Engineer: The target is a putative quinol monooxygenase from Robiginitalea.

Target sequence: MKQLDATARFRIKPGQMEPFKKIAAQMIAAVQEKELGAGCLRYDWFYNEELSECLVREIYRDSAAVLQHMENVGPMLGQLLTISELSLQACGTPSEELKKASEGMAITYYHFEAGA

Starting minibinder: KKKKRHKLIKKLLEEILRFAKENGIKPDDLPDDDVNLIIIFLEYFNKNGGDDSDDGIEFSESSIRFIRFILKFIFKRLKRRVRRRRRR

Computed backbone of the complex, before any changes:
């Protein structure tokens, strides 16, 4: 399955929710401009303020789209990493290029088995 | 292991800066977000390899691995800019 469905989970440091949301707004704007409707099929940001967590629900057409996304938003992601911890779960089959590029990162891949 | 990973990332950052200098690329020639992130990482690695820091930014091992990935994309963008200038 070439399409990749990913969930990013951010654990946000105390007192950093508002700065986090400001950077997130910049990332959303960049995706709207460069990726949405092309390589990016979904890019939704969900918050649980009580847990100080954010989930980002992402769908990309293929692994090349994921790599383009990382290139586009990487610097802003770097800023988020100063105020949060990130882990990723990805459903689908990553290309060899994406697997190699993401080696050693906190990403868990789940292959497709069956669906409706 | 942590120390080795930080050293490799610091070397990558230094390679990026050296490449930019050798090719006449100035901060104004780069996207603002790339420059800002490079500055953040320079400050981080200077603290962890040297003197005091004002802000005390600390990256986890997991975050360090994402940072390396991000720096590689910044470097890739820089290399493409130099190639386009040479074709002109």
């Amino acid at each position: 399955m070439k399409q990749l469905d990913a969930t990013a989970r951010f654990r946000i440091k105390p007192g950093q929710m508002e700065p986090f949301k400001k950077i997130a707004a910049q990332m959303i704007a960049a995706v709207q401009e460069k990726e949405l409707g092309a390589g990016c099929l979904r890019y939704d940001w969900f918050y649980n303020e009580e847990l100080s967590e954010c989930l980002v629900r992402e769908i990309y057409r293929d692994s090349a789209a994921v790599l383009q996304h990382m290139e586009n938003v990487g610097p802003m992601l770097g800023q988020l990493l100063t105020i949060s911890e990130l882990s990723l779960q990805a459903c689908g089959t990553p290309s060899e290029e994406l697997k190699k590029a993401s080696e050693g990162m906190a990403i868990t891949y789940y292959h497709f088995e069956a669906g409706a | 292991k942590k120390k080795k990973r930080h050293k490799l990332i610091k070397k990558l950052l230094e390679e990026i800066l050296r490449f930019a200098k050798e090719n006449g690329i100035k901060p104004d020639d780069l996207p603002d977000d790339d420059v800002n992130l490079i500055i953040i990482f320079l400050e981080y690695f200077n603290k962890n390899g040297g003197d005091d820091s004002d802000d005390g930014i600390e990256f986890s091992e997991s975050s360090i691995r994402f940072i390396r990935f991000i720096l590689k994309f910044i470097f890739k963008r820089l290399k493409r800019r130099v190639r386009r200038r040479r074709r002109r």

Analyst: Every structure and binding outcome here is a computed prediction rather than a measurement.

Engineer: What does p.Leu37Arg/p.Arg65Lys/p.Arg77Lys do to the binder?

Analyst: Computed binding goes down sharply. The parent's Leu37, in helix 2, rests on target Pro75 and Gly78, while its arginines in helix 3 hydrogen-bond to the target backbone at Gly104 and Glu71. A charge may suit that nonpolar proline and glycine patch poorly, but the mutant has no reliable pose to confirm it.

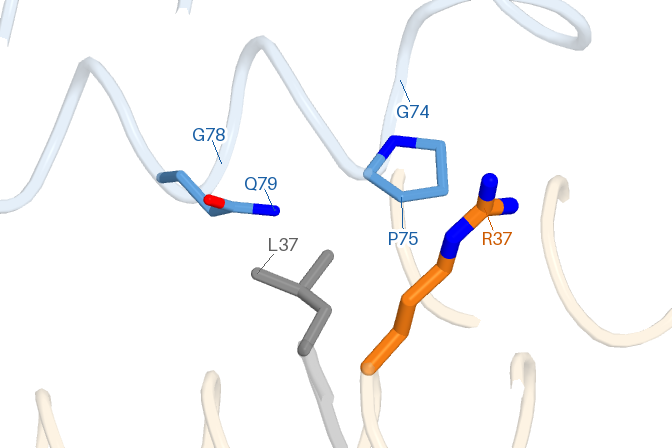
The p.Leu37Arg edit is laid onto the parent's pose near target Pro75 and Gly78, with the old side chain gray, the new one orange and target residues blue. Here and below, any dashes link polar atoms that lie close in one sampled model; the text goes by what most predictions agree on, which may be fewer bonds.

Engineer: And p.Phe69Met/p.Phe73Leu/p.Arg80Met, in helix 3?

Analyst: That is predicted to be very harmful. Both parent rings touch target Met70, and Arg80 forms a salt bridge with target Glu71, which methionine cannot make. The mutant's placement is uncertain, and no single edit can be blamed.

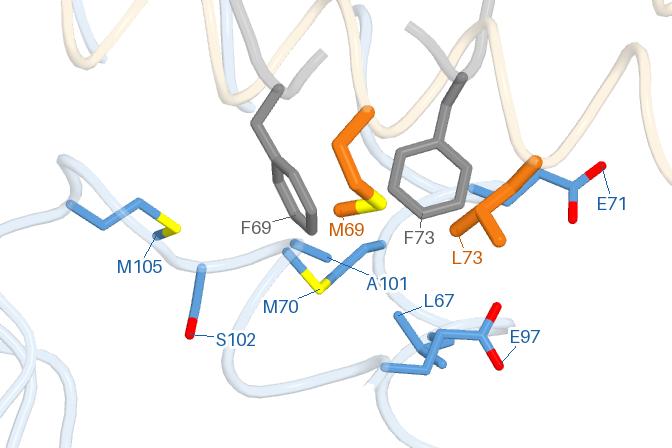
Edits p.Phe69Met/p.Phe73Leu appear with target Met70, Glu71 and Met105.

Engineer: How about p.Phe59Ile/p.Lys76Glu/p.Arg77Glu?

Analyst: Computed binding goes down. Binder loop position 59 loses its packing against target Leu81 and Thr82, and positions 76 and 77 lose touch with target Glu71, which may repel the new glutamates.

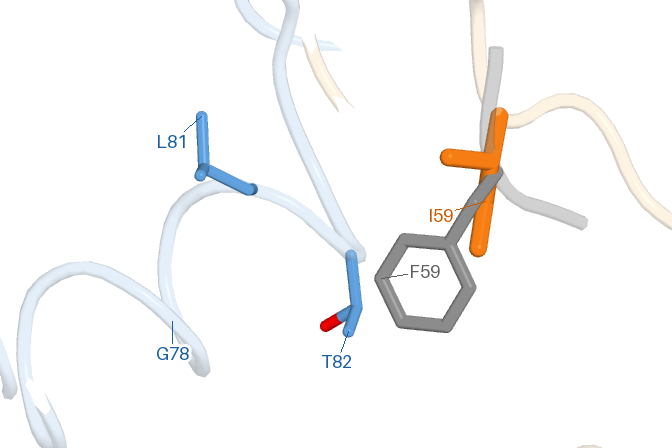
The p.Phe59Ile edit appears with target Leu81 and Thr82.

Engineer: What happens with p.Phe59Thr/p.Arg65Trp/p.Arg77Asn?

Analyst: It is predicted to be severely harmful. The binder gives up the ring lying on target Leu81 and Thr82 and two arginines that bond to the target backbone. With no dependable pose, the cause stays unclear.

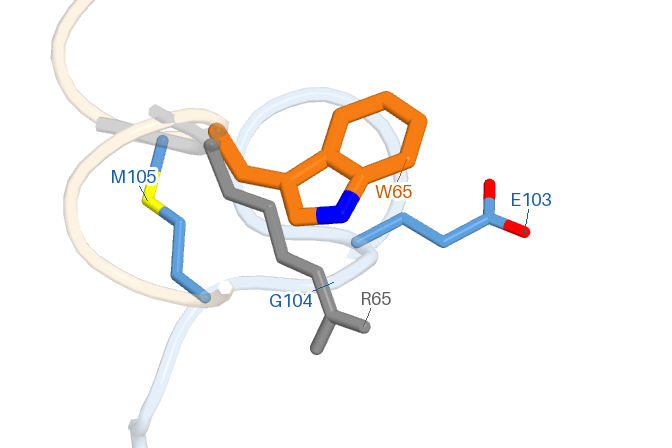
The p.Arg65Trp edit is shown with target Glu103, Gly104 and Met105.

Engineer: And p.Asp33His/p.Asp34Glu/p.Phe73Gly?

Analyst: Predicted binding goes down. In helix 2, His33 adds contact with target Met76, and Glu34 settles against target Pro75. Gly73, however, has no side chain to cover target Met70 and Glu71, and glycine can weaken a helix, which may outweigh those gains.

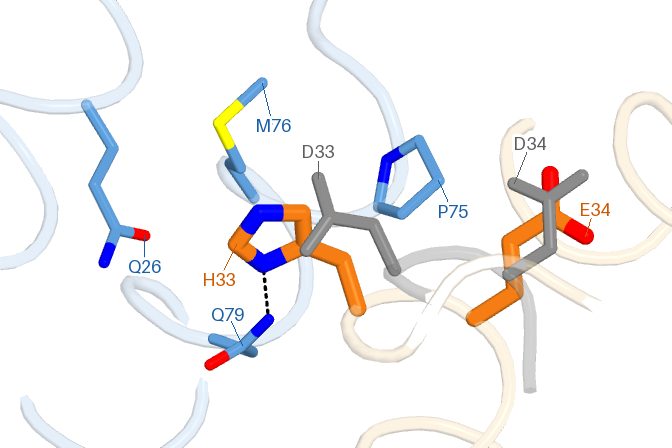
Edits p.Asp33His/p.Asp34Glu appear with target Pro75 and Met76.

Engineer: What about p.Ile40Tyr/p.Phe69Trp/p.Phe73Tyr?

Analyst: This mutant is predicted to be harmless but no better, so the parent stays. Tyr40 lies against target Gln79 and Thr82, which isoleucine only grazes. Trp69 hydrogen-bonds to the backbone of target Ala101, and Tyr73 to target Glu71. There seems to be room for larger rings.

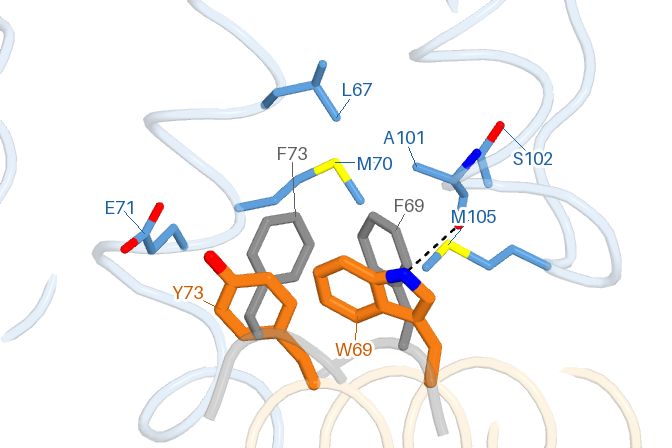
Edits p.Phe69Trp/p.Phe73Tyr are shown with target Met70, Glu71 and Ala101.

Engineer: How does p.Glu58Gln/p.Phe59Ala/p.Ser62Gly fare?

Analyst: It is predicted to be harmful. The parent's Glu58 only brushes target Lys13, and its Ser62 skims target Glu85, Leu86 and Ala106. Losing the Phe59 ring or loosening helix 3 with glycine could matter, but the mutant cannot be placed reliably.

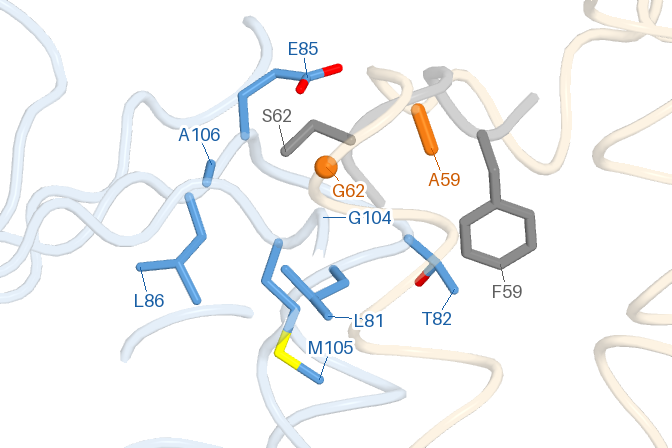
Edits p.Phe59Ala/p.Ser62Gly appear with target Leu81, Thr82 and Glu85.

Engineer: And p.Ser62Lys/p.Ser63Thr/p.Phe66Gln?

Analyst: Computed binding goes up, and this mutant becomes the parent. Lys62 hydrogen-bonds to target Ser87 and the Leu86 backbone, and Thr63 to target Glu85. Gln66 keeps phenylalanine's packing against target Leu81 and Met105 while bonding to the backbones of target Leu86 and Met105. The target's strand apparently offers polar partners to this end of helix 3, though the edits share the credit.

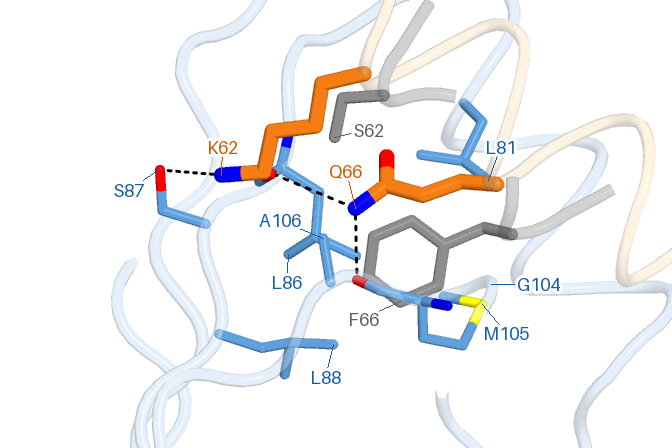
Edits p.Ser62Lys/p.Phe66Gln appear with target Leu86, Ser87 and Met105.

Engineer: What comes of p.Leu37Asn/p.Arg65Ser/p.Ile67Val?

Analyst: Modelled binding goes far down. The parent's Leu37 covers target Gly78 and Gln79, its Ile67 meets target Leu81, and its Arg65 hardly reaches the target. Lost nonpolar packing is a plausible cause, although no trustworthy pose emerges.

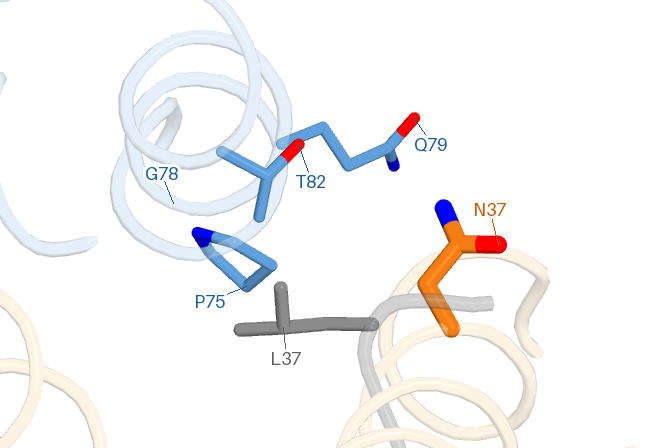
The p.Leu37Asn edit is laid onto the parent's pose near target Gly78 and Gln79.

Engineer: And p.Ile57Gln/p.Gln66Asp/p.Phe73Asn?

Analyst: These edits are predicted to be very harmful. The shorter Asp66 loses target Leu81 and trades glutamine's backbone bonds for a bond to target Ala106. Asn73 loses target Glu71, while Gln57 merely grazes target Lys13. A charge against the nonpolar target Met105 may be costly too.

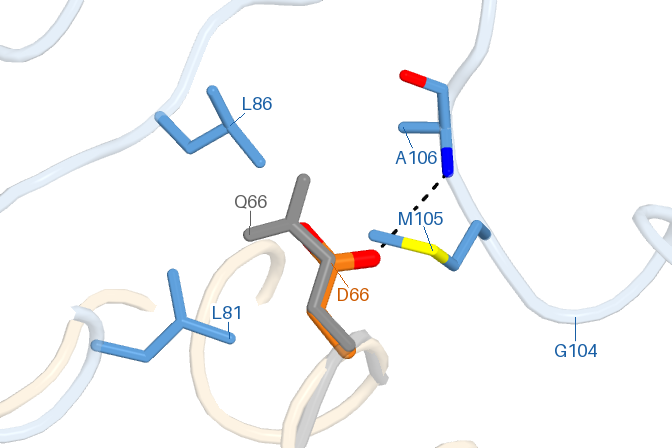
The p.Gln66Asp edit appears with target Leu81, Met105 and Ala106.

Engineer: What about p.Pro27Lys/p.Asp33Ser/p.Ile67Leu?

Analyst: The set is predicted to be helpful and is carried forward. Leu67 keeps target Leu81 and also reaches target Gly78, perhaps fitting that helix face better. Ser33 holds target Pro75 but releases Met76, and Lys27, in a loop, makes no lasting contact. The gain comes despite Gln66 losing its bond to target Leu86, so the contacts explain it only partly.

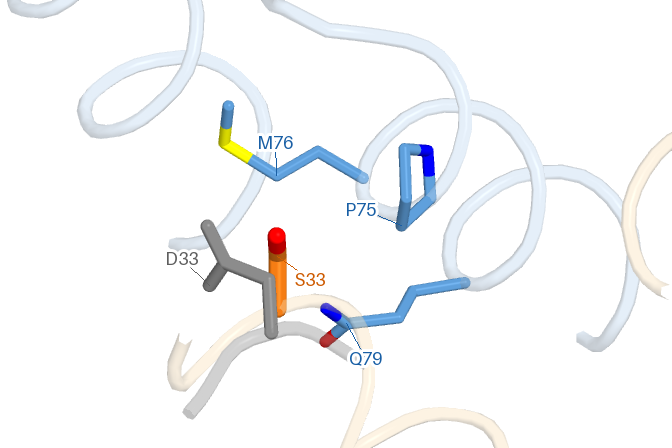
The p.Asp33Ser edit is shown with target Pro75, Met76 and Gln79.

Engineer: And p.Asp34Thr/p.Phe41Leu/p.Phe59Ser?

Analyst: Computed binding goes up, making this the parent. Ser59 exchanges packing against target Thr82 for a hydrogen bond to target Lys13. Thr34 eases away from target Pro75, and position 41 still only skims target Thr82. The new bond may contribute, but its effect is not isolated.

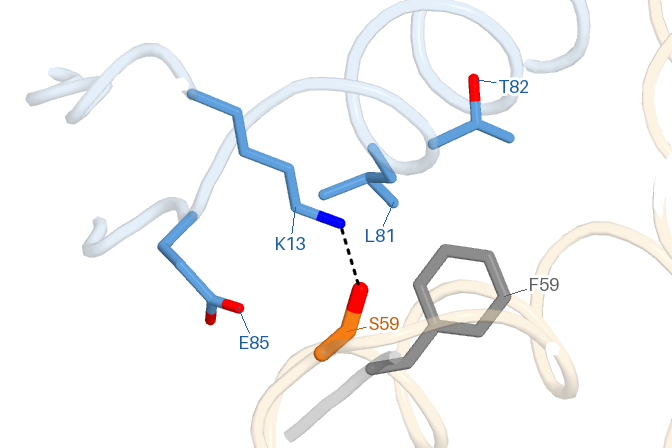
The p.Phe59Ser edit appears with target Lys13 and Thr82.

Engineer: How does p.Leu41Ile/p.Phe69Leu/p.Arg77Ile do?

Analyst: Predicted binding goes down steeply. Ile77 touches target Met70 and Glu71 but cannot keep arginine's salt bridge or hydrogen bond. Ile41 still grazes target Thr82, and Leu69 retains target Gly104 and Met105. The binder also shifts, breaking bonds to target Gln79 and Glu85, so the damage may be spread across the interface.

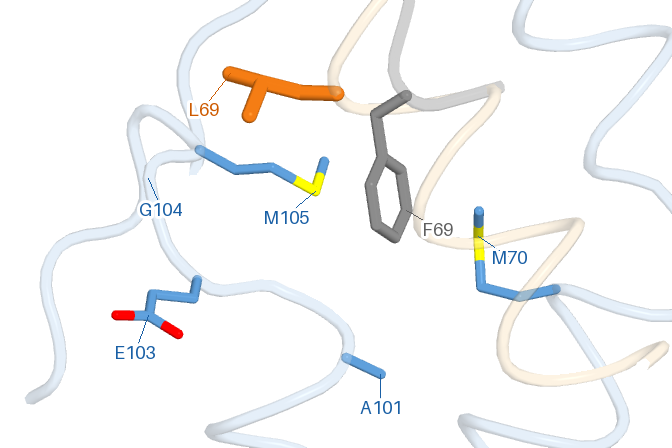
The p.Phe69Leu edit appears with target Gly104 and Met105.

Engineer: And p.Ile9Leu/p.Ser59Phe/p.Phe73Leu?

Analyst: This mutant is predicted to be helpful and takes over as parent. Phe59 returns to target Thr82, giving up the bond to target Lys13. Leu73 contacts target Met70 instead of Glu71, plausibly a better match for a nonpolar side chain, and Gln66 regains its bond to target Leu86. Leu9, in helix 1, has no stable target contact. Serine and phenylalanine at 59 each accompany a gain, so neither is clearly superior.

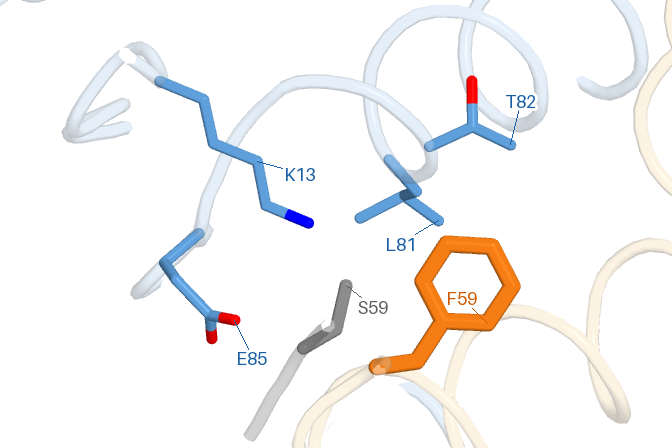
The p.Ser59Phe edit is shown with target Lys13 and Thr82.

Engineer: What does p.Leu37Phe/p.Ile40Ala/p.Phe69Leu do?

Analyst: Computed binding stays about level, and the parent is kept. Phe37 retains target Gly78 and Gln79 and extends to target Thr82, which Ala40 still touches. Leu69 loses target Met70 but keeps Ser102, Gly104 and Met105, suggesting that a ring is optional there.

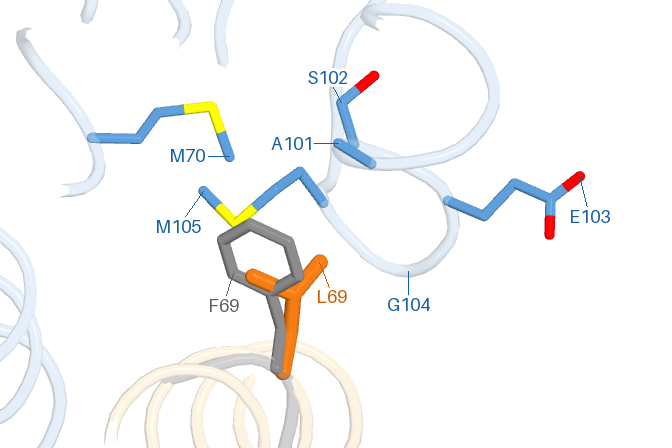
The p.Phe69Leu edit appears with target Met70, Ser102 and Met105.

Engineer: And p.Ser60Asn/p.Lys62His/p.Arg65Val?

Analyst: They are predicted to be harmless, with no gain to carry forward. Asn60 preserves the loop's hydrogen bond to target Glu85, though Thr63 loses its own, and His62 still bonds to the backbone of target Leu86. Val65 swaps a bond to target Glu103 for contact with Gly104.

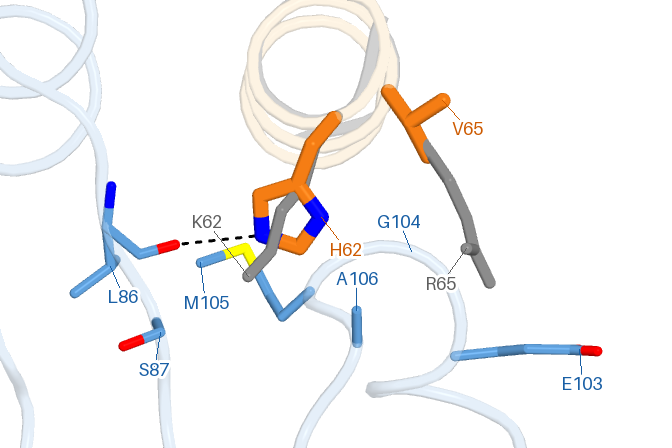
Edits p.Lys62His/p.Arg65Val appear with target Leu86, Glu103 and Gly104.

Engineer: What about p.Ser60Leu/p.Lys62Glu/p.Thr63Glu?

Analyst: Computed binding goes down heavily. Leu60 cannot keep serine's bond to target Glu85, and Glu62 loses the bond to target Leu86. Glu63 forms a salt bridge with target Lys13 but sits close to target Glu85, so repulsion probably compounds the loss of hydrogen-bond donors.

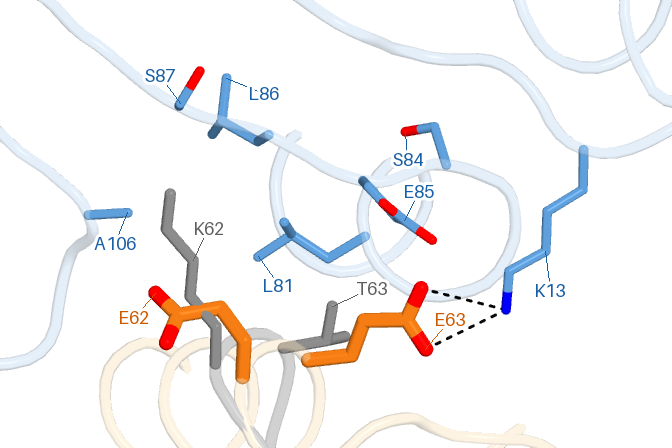
Edits p.Lys62Glu/p.Thr63Glu are shown with target Lys13, Glu85 and Leu86.

Engineer: And p.Lys62Ser/p.Ile70Val/p.Arg77Trp?

Analyst: Predicted binding is essentially unchanged, so the parent stands. Val70 keeps target Gly78 but loses Gly74 and Leu77, while Ser62 and Trp77 give up bonds to the target backbone. New contacts elsewhere, including binder Asn36 against target Gln79, may compensate.

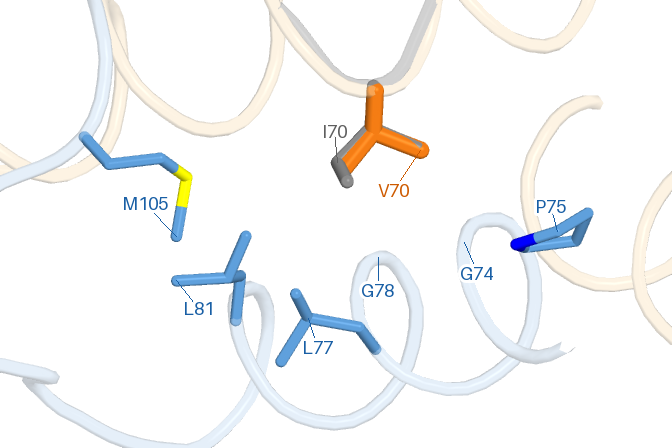
The p.Ile70Val edit appears with target Gly74, Leu77 and Gly78.

Engineer: Which design is best overall?

Analyst: The current parent, with far better predicted binding than the start and a confidently modelled interface. It carries p.Ile9Leu/p.Pro27Lys/p.Asp33Ser/p.Asp34Thr/p.Phe41Leu/p.Ser62Lys/p.Ser63Thr/p.Phe66Gln/p.Ile67Leu/p.Phe73Leu.

Its sequence: KKKKRHKLLKKLLEEILRFAKENGIKKDDLPDSTVNLIIILLEYFNKNGGDDSDDGIEFSEKTIRQLRFILKLIFKRLKRRVRRRRRR

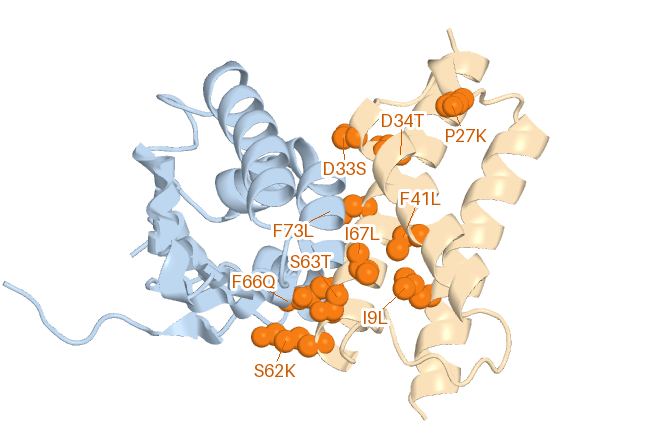
The whole final complex shows the target in pale blue and the binder in pale orange, with side chains that differ from the start as orange spheres.

Engineer: What does this target want from a binder?

Analyst: The predictions favor nonpolar side chains along the target's helical stretch from Met70 to Thr82, supplied by binder Leu37, Leu67, Ile70 and Leu73, with help from Ile40, Phe59 and Ile74. Binder position 69 covers target Met105 and accepts phenylalanine, tryptophan or leucine.

Along the target's strand at Glu85 and Leu86, they favor hydrogen-bond donors at binder positions 60, 62 and 63, plus a glutamine at 66 that both packs and bonds to backbone. Binder Arg77 and Arg80 engage target Glu71, although the arginines at 65 and 77 can be replaced in some combinations without predicted loss.

Because the edits come in groups, the warnings are inferences: the predictions disfavor polar or charged residues at binder position 37, glycine or asparagine at 73, and acidic residues at 62, 63 and 66 or facing target Glu71.